# Tuning a nanobody against a Duganella histidine kinase

The target is a histidine kinase from Duganella, and the sequence shown may be just one domain of it.

Target sequence: MQTSYSSKRVLIVDDNAQAADVASELLDLCGYQTAVAYGGQQGLQAAASFAPDVILLDLGMPGMDGFQLAAALRARPDFRDVALVAFSAWGDNFTRQRTRAAGFDQHLTKPASLDEIVDTIAAACHA

Starting nanobody, numbered sequentially from its first residue: QVQLQESGGGLVQAGGSLRLSCAASGSFLSLKRMGWYRQAPGKQRELVAHSNSDGTTNYADSVKGRFTISRDNAKNTVYLQMNSLKPEDTAVYYCNALALISPGYAEKYWGQGTQVTVSS

The two are predicted to dock like this:
């Protein structure tokens, strides 16, 4: 039986279904409970129903993008404790400043190894 | 809400065969992936095999050539045919599914597990 540090609930929000499903499986093997939303609007709805500890959130989604979703989540007090991890192909300083300003707790650059993802989730949940 | 019901575990001699089944029931739109994981005492849970809704499959290297995963989508059931069993295959085998619950939203579900014991 896994301990509490392995029982964190991770919501993955990414319109690339294949990548999202793979990330979900890998995190599941590490002991996380996972769910997947394939768009920003679905991610917003899933945050309420799944009640994640951490959201791993792609920035470049059609419709509601990752910045818009983060803003919507941060506008709600019931999600104040949810850690937000940006997961983006762009890792430059400008993008990292944008994600920090938008209220993301961590920024993870694609592609990322499983170890990098797990370490980043742990850092985001550190409080 | 999805429930996974495993069956087919048990005790078998080395070199023998066993077939595991897992049926999904409850409220869902589709099953994007079904698969089998296993956990031996003192070891981490590991993927054994999974089957996607499009028919693609993946296997752990340790079971390739010996185990075959298959799905019956009409019955929402996944099977694991385990041939040429070795004592090292002894573990609790868990069914797992990635279920589409609503448009654009999927959750992962686990069965309770079924014991497979391979004796020499």
């Amino acid at each position: 039986m896994q301990t509490s540090y392995s029982s964190k609930r991770v919501l993955i929000v990414d319109d690339n279904a294949q990548a999202a499903d793979v990330a979900s499986e890998l995190l599941d093997l590490c002991g996380y409970q996972t769910a997947v939303a394939y768009g920003g609007q679905q991610g917003l709805q899933a945050a309420a129903s799944f009640a994640p500890d951490v959201i791993l959130l792609d920035l470049g989604m059609p419709g509601m993008d990752g910045f818009q979703l983060a803003a919507a989540l941060r506008a709600r007090p019931d999600f104040r404790d949810v850690a937000l991890v940006a997961f983006s192909a762009w890792g430059d300083n400008f993008t990292r400043q944008r994600t920090r300003a938008a209220g993301f707790d961590q920024h993870l650059t694609k592609p990322a190894s499983l170890d990098e993802i797990v370490d980043t989730i742990a850092a985001a949940c550190h409080a | 809400q999805v429930q996974l019901q495993e069956s087919g575990g048990g005790l078998v001699q080395a070199g023998g065969s066993l077939r595991l089944s897992c049926a999904a029931s409850g409220s869902f739109l589709s099953l994007k992936r079904m698969g089998w994981y296993r956990q031996a005492p003192g070891k981490q849970r590991e993927l054994v095999a999974h089957s996607n809704s499009d028919g693609t499959t993946n296997y752990a290297d340790s079971v390739k050539g010996r185990f075959t995963i298959s799905r019956d989508n009409a019955k929402n059931t996944v099977y694991l045919q385990m041939n040429s069993l070795k004592p090292e295959d002894t573990a609790v085998y868990y069914c797992n599914a990635l279920a589409l619950i609503s448009p654009g939203y999927a959750e992962k579900y686990w069965g309770q597990g079924t014991q497979v014991t391979v004796s020499s």

Every structure and every gain, loss or tie described below is a computed estimate; none of it has been measured.

## The far end of CDR3

The first mutant carries Lys108Arg. Position 108 lies near the end of the nanobody's CDR3, where the lysine packs on the target's Ser24 and Asp28 and forms a salt bridge with Asp28. With arginine there, the modelled interface improves, and Lys108Arg is carried forward into the working design. Arg108 hydrogen-bonds through its side chain to Ser24 and to the backbone of Asp21, packs on Ser24, Glu25 and Asp28, and pairs backbone to backbone with Thr34. The salt bridge with Asp28 is no longer listed. A likely reason is that arginine, still positive but with more hydrogen-bonding groups, can serve several partners on this polar, acidic patch at once.

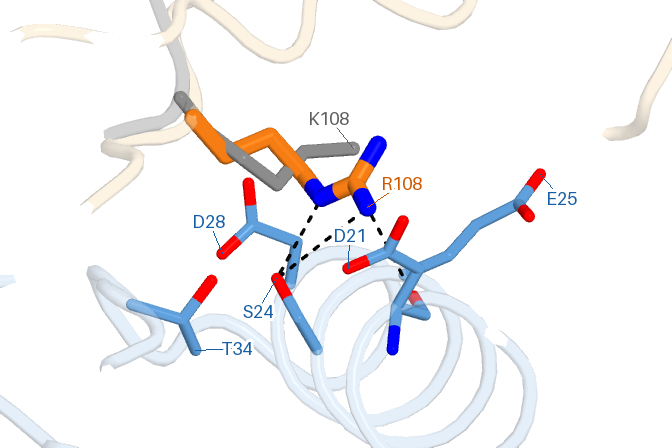
Lys108Arg, with the old side chain in gray, the new one in orange and the target's Asp21, Ser24, Glu25, Asp28 and Thr34 in blue. These views use one predicted model apiece and draw its polar contacts as dashes; the description keeps to bonds found in a majority of the models.

Next door, the second mutant makes the change Glu107Arg. Glu107 has only marginal contact with the target, skimming Thr34, Ala35 and Phe50. Predicted binding is unchanged, so the working design keeps its glutamate. Arg107 does pack on the target's Ala35 and Phe50, but it also brings a positive charge close to the target's Arg9, and the nanobody's Tyr105 loses its packing on Val36 and Ala37. The new contacts and these drawbacks may roughly cancel.

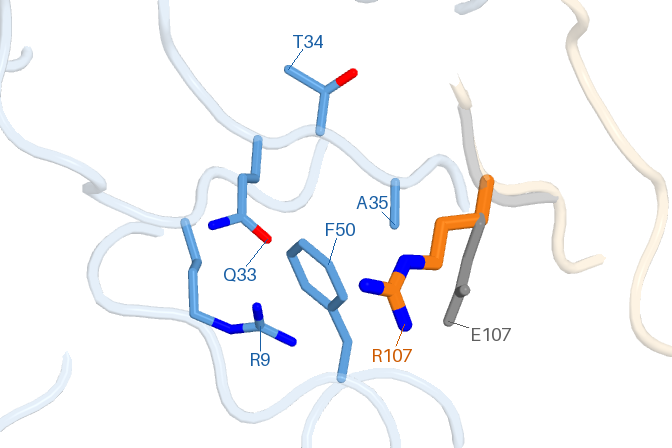
Glu107Arg, drawn with the target's Arg9, Gln33, Thr34, Ala35 and Phe50.

The third mutant tests Gly104Trp. Gly104 has no side chain to offer; its contribution is a backbone-to-backbone hydrogen bond with the target's Tyr38. This mutant is far inferior by the score, and glycine stays. The backbone hydrogen bond survives, and Trp104 even packs on the target's Tyr38 and Gln42. Elsewhere, though, the nanobody's Arg45 and Trp110 both lose their packing on Leu29. Perhaps so large an aromatic side chain can be fitted here only by disturbing contacts at the other side of the interface.

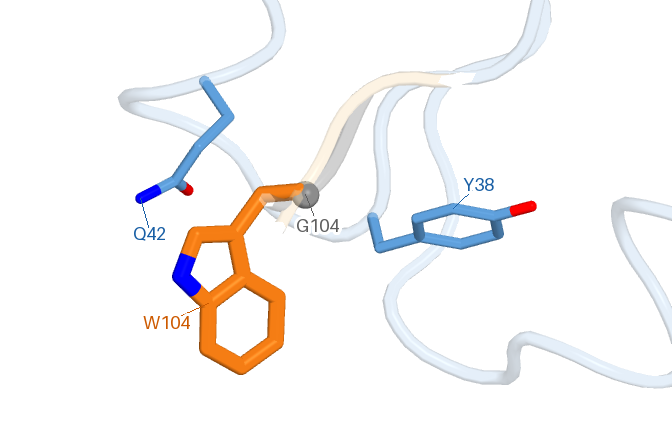
Gly104Trp, drawn with the target's Tyr38 and Gln42.

One residue along, the change is Tyr105Arg. In the working design Tyr105 packs on a run of small and nonpolar target residues, Ala35, Val36, Ala37 and Ala46. Replacing it is expected to reduce affinity greatly, so the tyrosine remains. Arg105 keeps only the packing on Ala46 and adds a hydrogen bond to Ser49, while the nanobody's Lys32 regains packing on Tyr38. The probable cost is a charged side chain in a largely nonpolar setting, which one hydrogen bond does not repay.

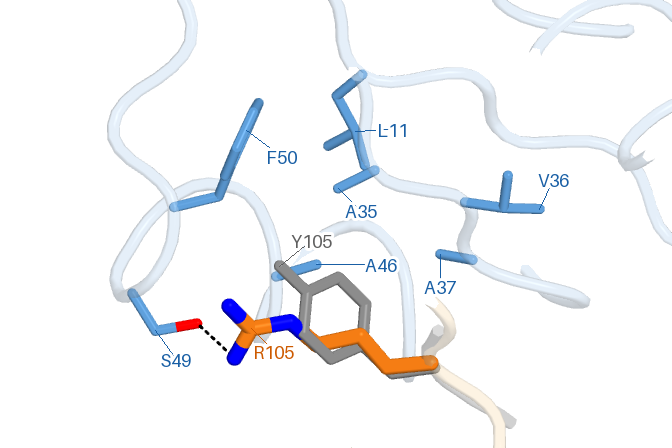
Tyr105Arg, drawn with the target's Leu11, Ala35, Val36, Ala37, Ala46, Ser49 and Phe50.

The mutant that follows carries Ala106Gly, a change that removes a single methyl group. Ala106 packs that methyl on the target's Tyr38, and its backbone shares a hydrogen bond with the backbone of Val36. Predicted affinity rises, and Gly106 joins Arg108 in the working design. The contact list does not explain this: the hydrogen bond with Val36 is kept, but the packing on Tyr38 goes, and Tyr105 no longer packs on Val36 or Ala37. One possibility is that even a methyl group is a little crowded at this spot.

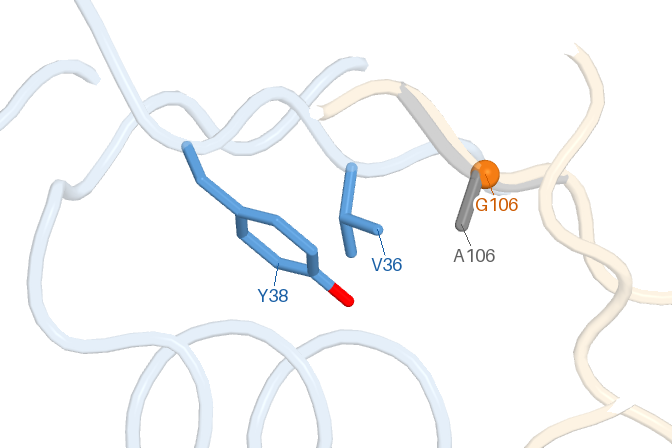
Ala106Gly, drawn with the target's Val36 and Tyr38.

Position 106 is then changed again, this time with Gly106Ile. The glycine it replaces touches the target only through the backbone hydrogen bond with Val36. The modelled interface deteriorates badly, and Gly106 is retained. The prediction no longer settles on a trustworthy placement for this mutant, so there are no new contacts to interpret. Size is the simplest suspect, since isoleucine puts a bulky, branched side chain where the working design has none.

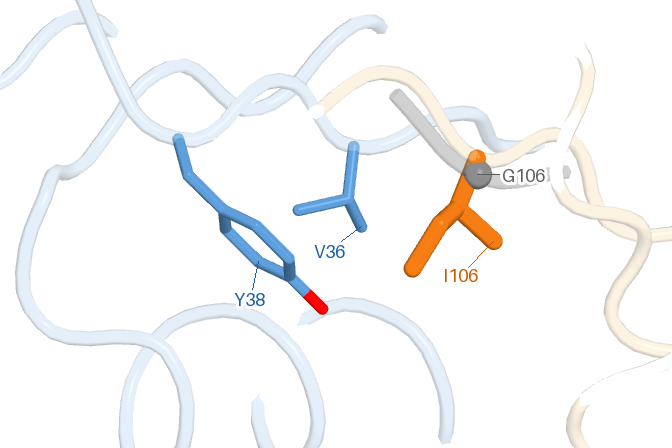
Gly106Ile, drawn with the target's Val36 and Tyr38.

Glu107Arg now gets a second look, in a working design that has Gly106 beside it. The glutamate still only grazes the target's Thr34, Ala35 and Phe50. Once more the score barely moves, and Glu107 stays. Arg107 again packs on Ala35 and Phe50 and again sits near the like-charged Arg9 of the target. Tyr105 shifts its contacts this time, gaining Ser49 and losing Ala35. As before, modest gains and an unhelpful charge pairing could offset each other.

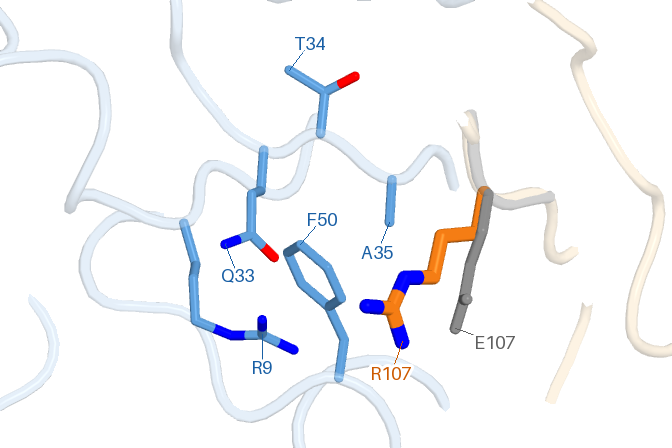
Glu107Arg in the design containing Gly106, drawn with the target's Arg9, Gln33, Thr34, Ala35 and Phe50.

## The start of CDR3 and the CDR1 loop

At the other end of CDR3, the next mutant has Leu98Pro. Leu98 packs on the target's Asp21. The change is predicted to reduce binding severely, and the leucine is kept. No reliable arrangement of the complex comes out of the prediction, so the contacts cannot say what fails. Proline is both smaller than leucine and more restrictive of the backbone, and either property could upset this part of the loop.

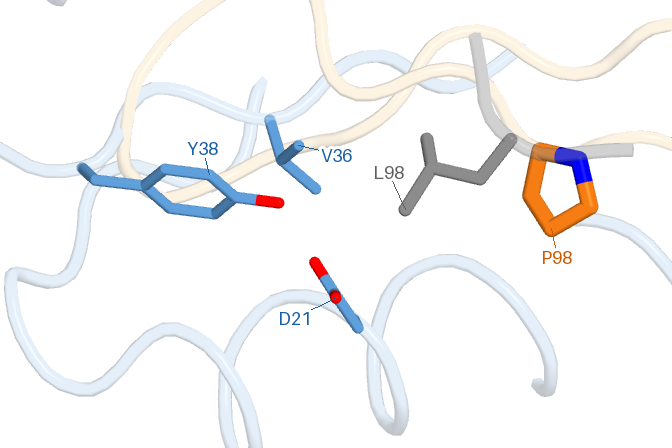
Leu98Pro, with the mutant laid onto the earlier design's pose and the target's Asp21, Val36 and Tyr38 drawn.

In CDR1, the change is Arg33Ile. Arg33 forms a salt bridge with the target's Glu25, so this swap gives up a charge pair for a greasy side chain. The mutant is superior by the score, and Ile33 enters the working design alongside Arg108 and Gly106. Ile33 packs on the target's Asp21, the nanobody's Tyr37 now packs on Glu25, and Glu107 packs on Phe50. Losing a salt bridge would not normally look like a gain, and the contacts only partly account for it. It may be that the pair with Glu25 was worth little here, with Tyr37 still attending to that glutamate.

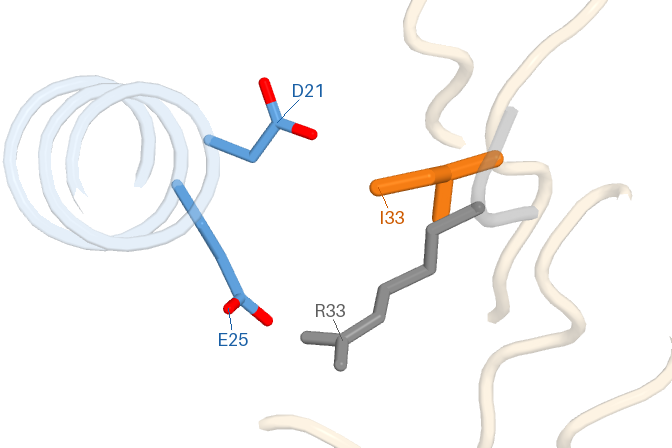
Arg33Ile, drawn with the target's Asp21 and Glu25.

## Along CDR3, from one end to the other

Leu100Met comes next, in the middle of CDR3. Leu100 makes only slight contact with the target's Tyr38. Predicted affinity stays level, and the leucine remains in place. Met100 packs properly on Tyr38, and Tyr105 picks up Ser49 and Phe50 while dropping Ala35. Leucine and methionine are both nonpolar and similar in size, which fits with so small an effect.

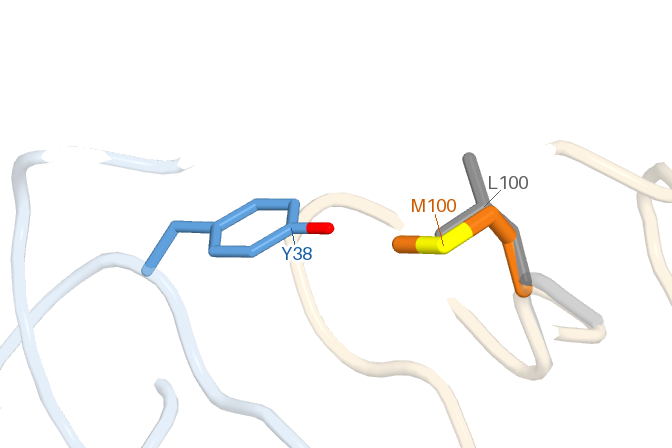
Leu100Met, drawn with the target's Tyr38.

The following mutant returns to position 108 with Arg108Tyr. The arginine holds Ser24 and the backbone of Asp21 by side-chain hydrogen bonds, packs on Ser24, Glu25 and Asp28, and pairs through its backbone with Thr34. Predicted binding is reduced sharply, so Arg108 stays. Tyr108 keeps all of the packing and the backbone pairing, but both side-chain hydrogen bonds disappear. Around it, the nanobody's Tyr37 loses its packing on Glu25, Arg45 its packing on Leu29, and Asn96 its hydrogen bond to Asp28. The likely lesson is that covering this acidic patch is not enough without arginine's charge and hydrogen bonds.

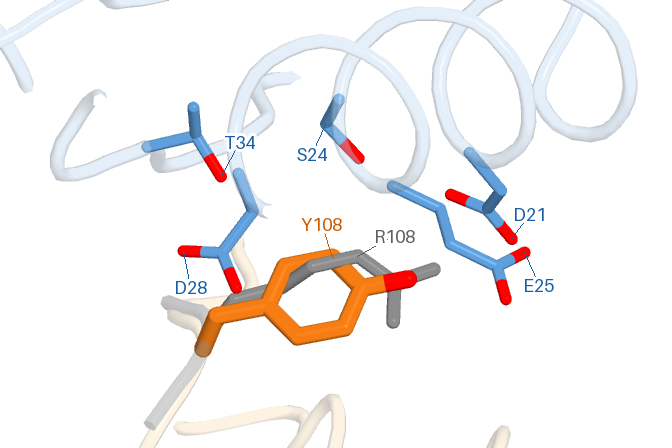
Arg108Tyr, drawn with the target's Asp21, Ser24, Glu25, Asp28 and Thr34.

Leu98Val is a gentler change at position 98, shortening the side chain but leaving it nonpolar. In the current working design Leu98 packs on both Asp21 and Val36 of the target. Even so, the mutant is expected to bind much less well, and Leu98 is kept. Val98 loses both partners and only brushes Tyr38. Lys32 trades its hydrogen bond to Tyr38 for packing on the same residue, and Arg108 no longer packs on Ser24. Valine is probably too short to fill the place that leucine occupies.

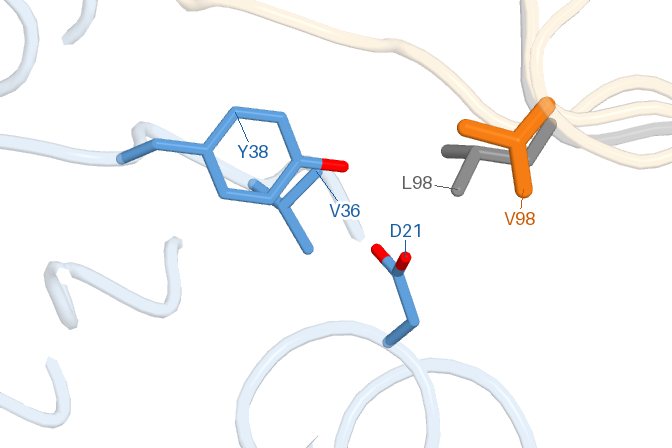
Leu98Val, drawn with the target's Asp21, Val36 and Tyr38.

With Leu98Lys, the same position receives a long, positively charged side chain in place of the leucine that packs on Asp21 and Val36. On paper, the nearby Asp21 might welcome it. The modelled interface deteriorates heavily, however, and the leucine stays. No dependable pose emerges, so it cannot be said whether Lys98 ever meets Asp21. A reasonable inference is that a charge is a poor substitute for the nonpolar contact leucine makes with Val36.

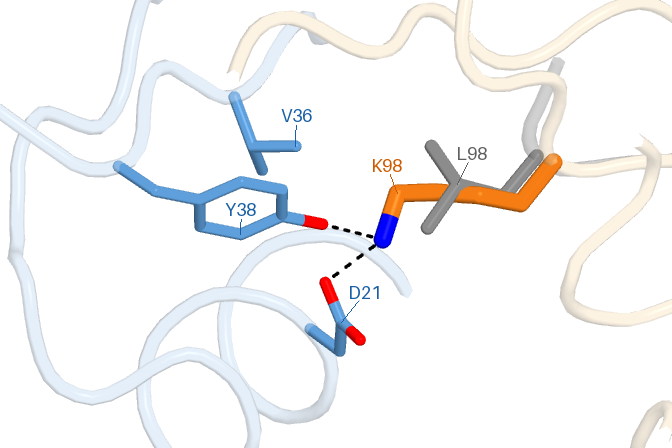
Leu98Lys, drawn with the target's Asp21, Val36 and Tyr38.

Position 104 comes up again with Gly104Lys. As before, the glycine offers only its backbone hydrogen bond with the target's Tyr38. This time predicted binding holds steady, and the working design keeps Gly104. Lys104 retains the backbone bond and packs on Tyr38 and Gln42, the same two residues that Trp104 reached, while Tyr105 regains Val36 and Ala37. The extra contacts bring no predicted benefit. Lysine's slimmer, flexible chain may simply be easier to accommodate than tryptophan's broad ring system.

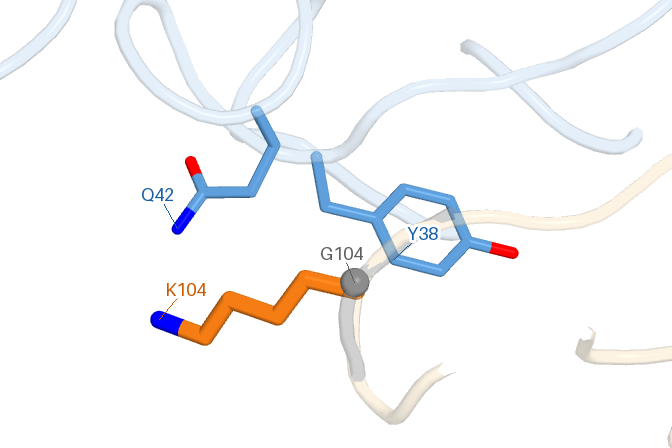
Gly104Lys, drawn with the target's Tyr38 and Gln42.

The next mutant carries Leu98Arg, again replacing the side chain that packs on Asp21 and Val36 with a positive one. Predicted affinity falls steeply, and Leu98 remains. As with lysine, the model gives no pose worth trusting, so the contacts offer no direct explanation. The result fits the same inference: this position appears to need a nonpolar side chain, despite an acidic neighbour.

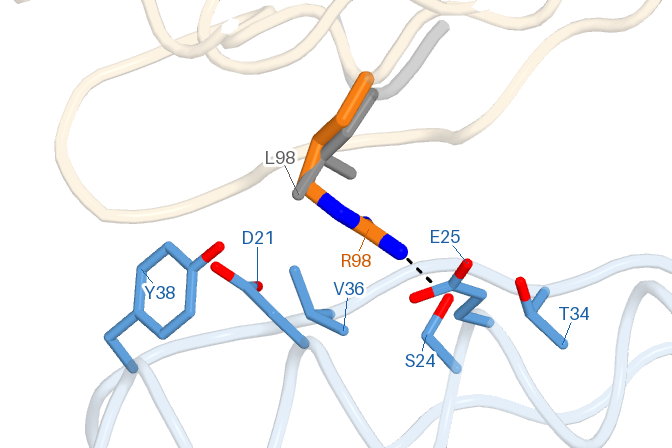
Leu98Arg, drawn with the target's Asp21, Ser24, Glu25, Thr34, Val36 and Tyr38.

Tyr105Met then asks what the tyrosine's aromatic ring is worth. In the working design Tyr105 packs on the target's Ala35 and Ala46. The score is essentially the same either way, and tyrosine is retained. Met105 keeps Ala46, gives up Ala35 and adds packing on Gln42 and Gln45. Unlike arginine, methionine is uncharged and largely nonpolar, which probably explains why it is tolerated here.

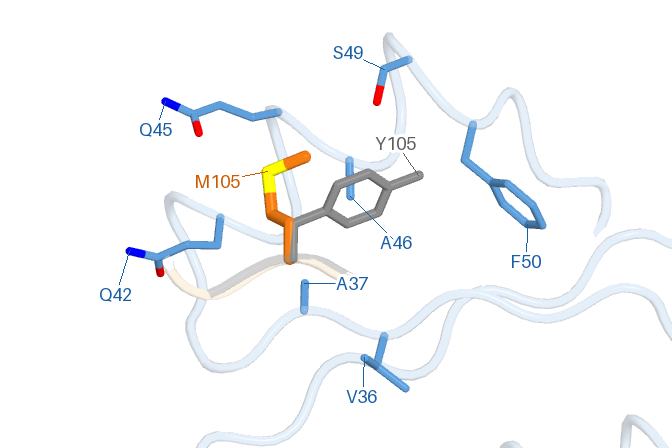
Tyr105Met, drawn with the target's Val36, Ala37, Gln42, Gln45, Ala46, Ser49 and Phe50.

Arg108Thr replaces the arginine with a short, neutral side chain that can still hydrogen-bond. At stake are the side-chain bonds to Ser24 and the backbone of Asp21, and the packing on Ser24, Glu25 and Asp28. The mutant is far weaker by prediction, so Arg108 stays. Thr108 hydrogen-bonds to Asp28 and Thr34 and keeps the backbone pairing with Thr34, but it packs only on Asp28. His50 gains a hydrogen bond to Glu25, whereas Tyr37 loses its packing there and Asn96 its bond to Asp28. Threonine is likely too short, and lacks the charge, to cover what arginine covers.

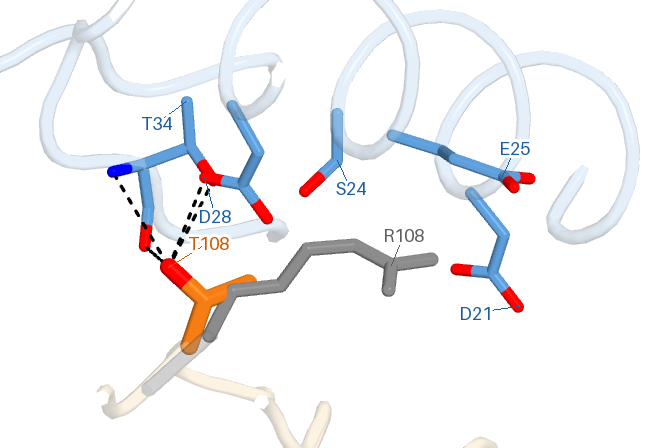
Arg108Thr, drawn with the target's Asp21, Ser24, Glu25, Asp28 and Thr34.

Gly106Leu puts a large nonpolar side chain at the position where glycine contributes only its backbone bond with the target's Val36. The predicted interface is much poorer for it, and Gly106 is kept. Here the pose is readable: the bond with Val36 persists and Leu106 packs on Tyr38, yet Ile33 loses its packing on Asp21. Added contact at Tyr38 evidently does not compensate, and bulk at this position is again the likeliest problem.

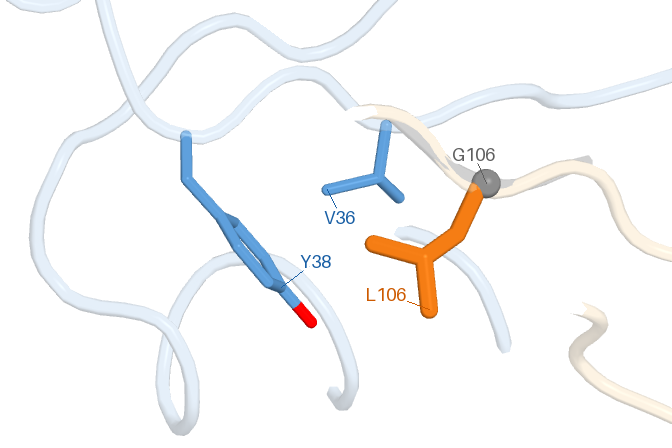
Gly106Leu, drawn with the target's Val36 and Tyr38.

## The finished interface

The best design overall is the working design as it now stands, the starting nanobody with Arg33Ile/Ala106Gly/Lys108Arg. It is predicted to be far superior to the start, and its modelled interface is a confident one.

Final nanobody: QVQLQESGGGLVQAGGSLRLSCAASGSFLSLKIMGWYRQAPGKQRELVAHSNSDGTTNYADSVKGRFTISRDNAKNTVYLQMNSLKPEDTAVYYCNALALISPGYGERYWGQGTQVTVSS

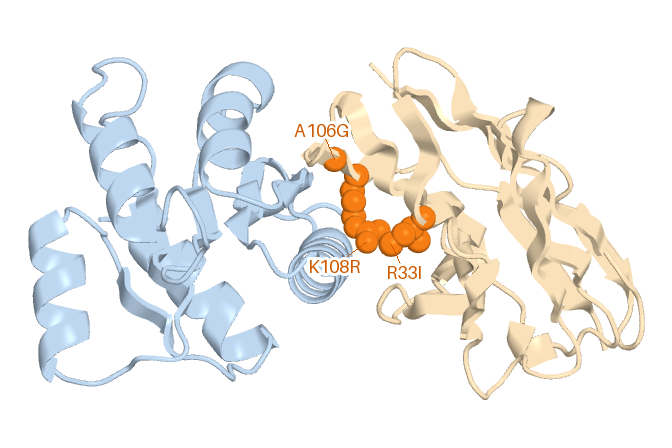
The whole final complex, with the target in pale blue, the nanobody in pale orange and the side chains that differ from the start shown as orange spheres.

## What this target wants from a binder

The predictions favor arginine at position 108, facing the target's Asp21, Ser24, Glu25 and Asp28. Lysine is workable but weaker, while tyrosine and threonine are far worse, even though each keeps the backbone pairing with Thr34. The side chain here should be long, positive and rich in hydrogen bonds.

Position 98 favors leucine, resting on Asp21 and Val36. Valine, proline, lysine and arginine all cost a great deal in the predictions, so both shortening the side chain and charging it are best avoided.

At position 106, small is favored: glycine over alanine, and either over isoleucine or leucine. The backbone bond with Val36 matters more as a feature to preserve than any side-chain contact with Tyr38. Position 104 also works through its backbone, to Tyr38. Lysine is tolerated there without benefit, but tryptophan is not.

Position 105 favors an uncharged side chain able to pack beside Ala46. Tyrosine and methionine score alike, and arginine does badly. At position 33, isoleucine is preferred to arginine, though no other residue has been tried and the reason remains uncertain. Positions 100 and 107 look permissive to the changes tested, so they are less promising places to seek large gains.

Lys32, Tyr37, Asn96 and Trp110 also contact the target's acidic patch in the final model, through Asp21, Glu25 and Asp28. None of them has been varied, so keeping them is a cautious choice and not a tested lesson. Overall, the predictions favor a well-placed arginine for the acidic patch, a snug leucine beside it, and a slim CDR3 backbone running along Thr34, Val36 and Tyr38.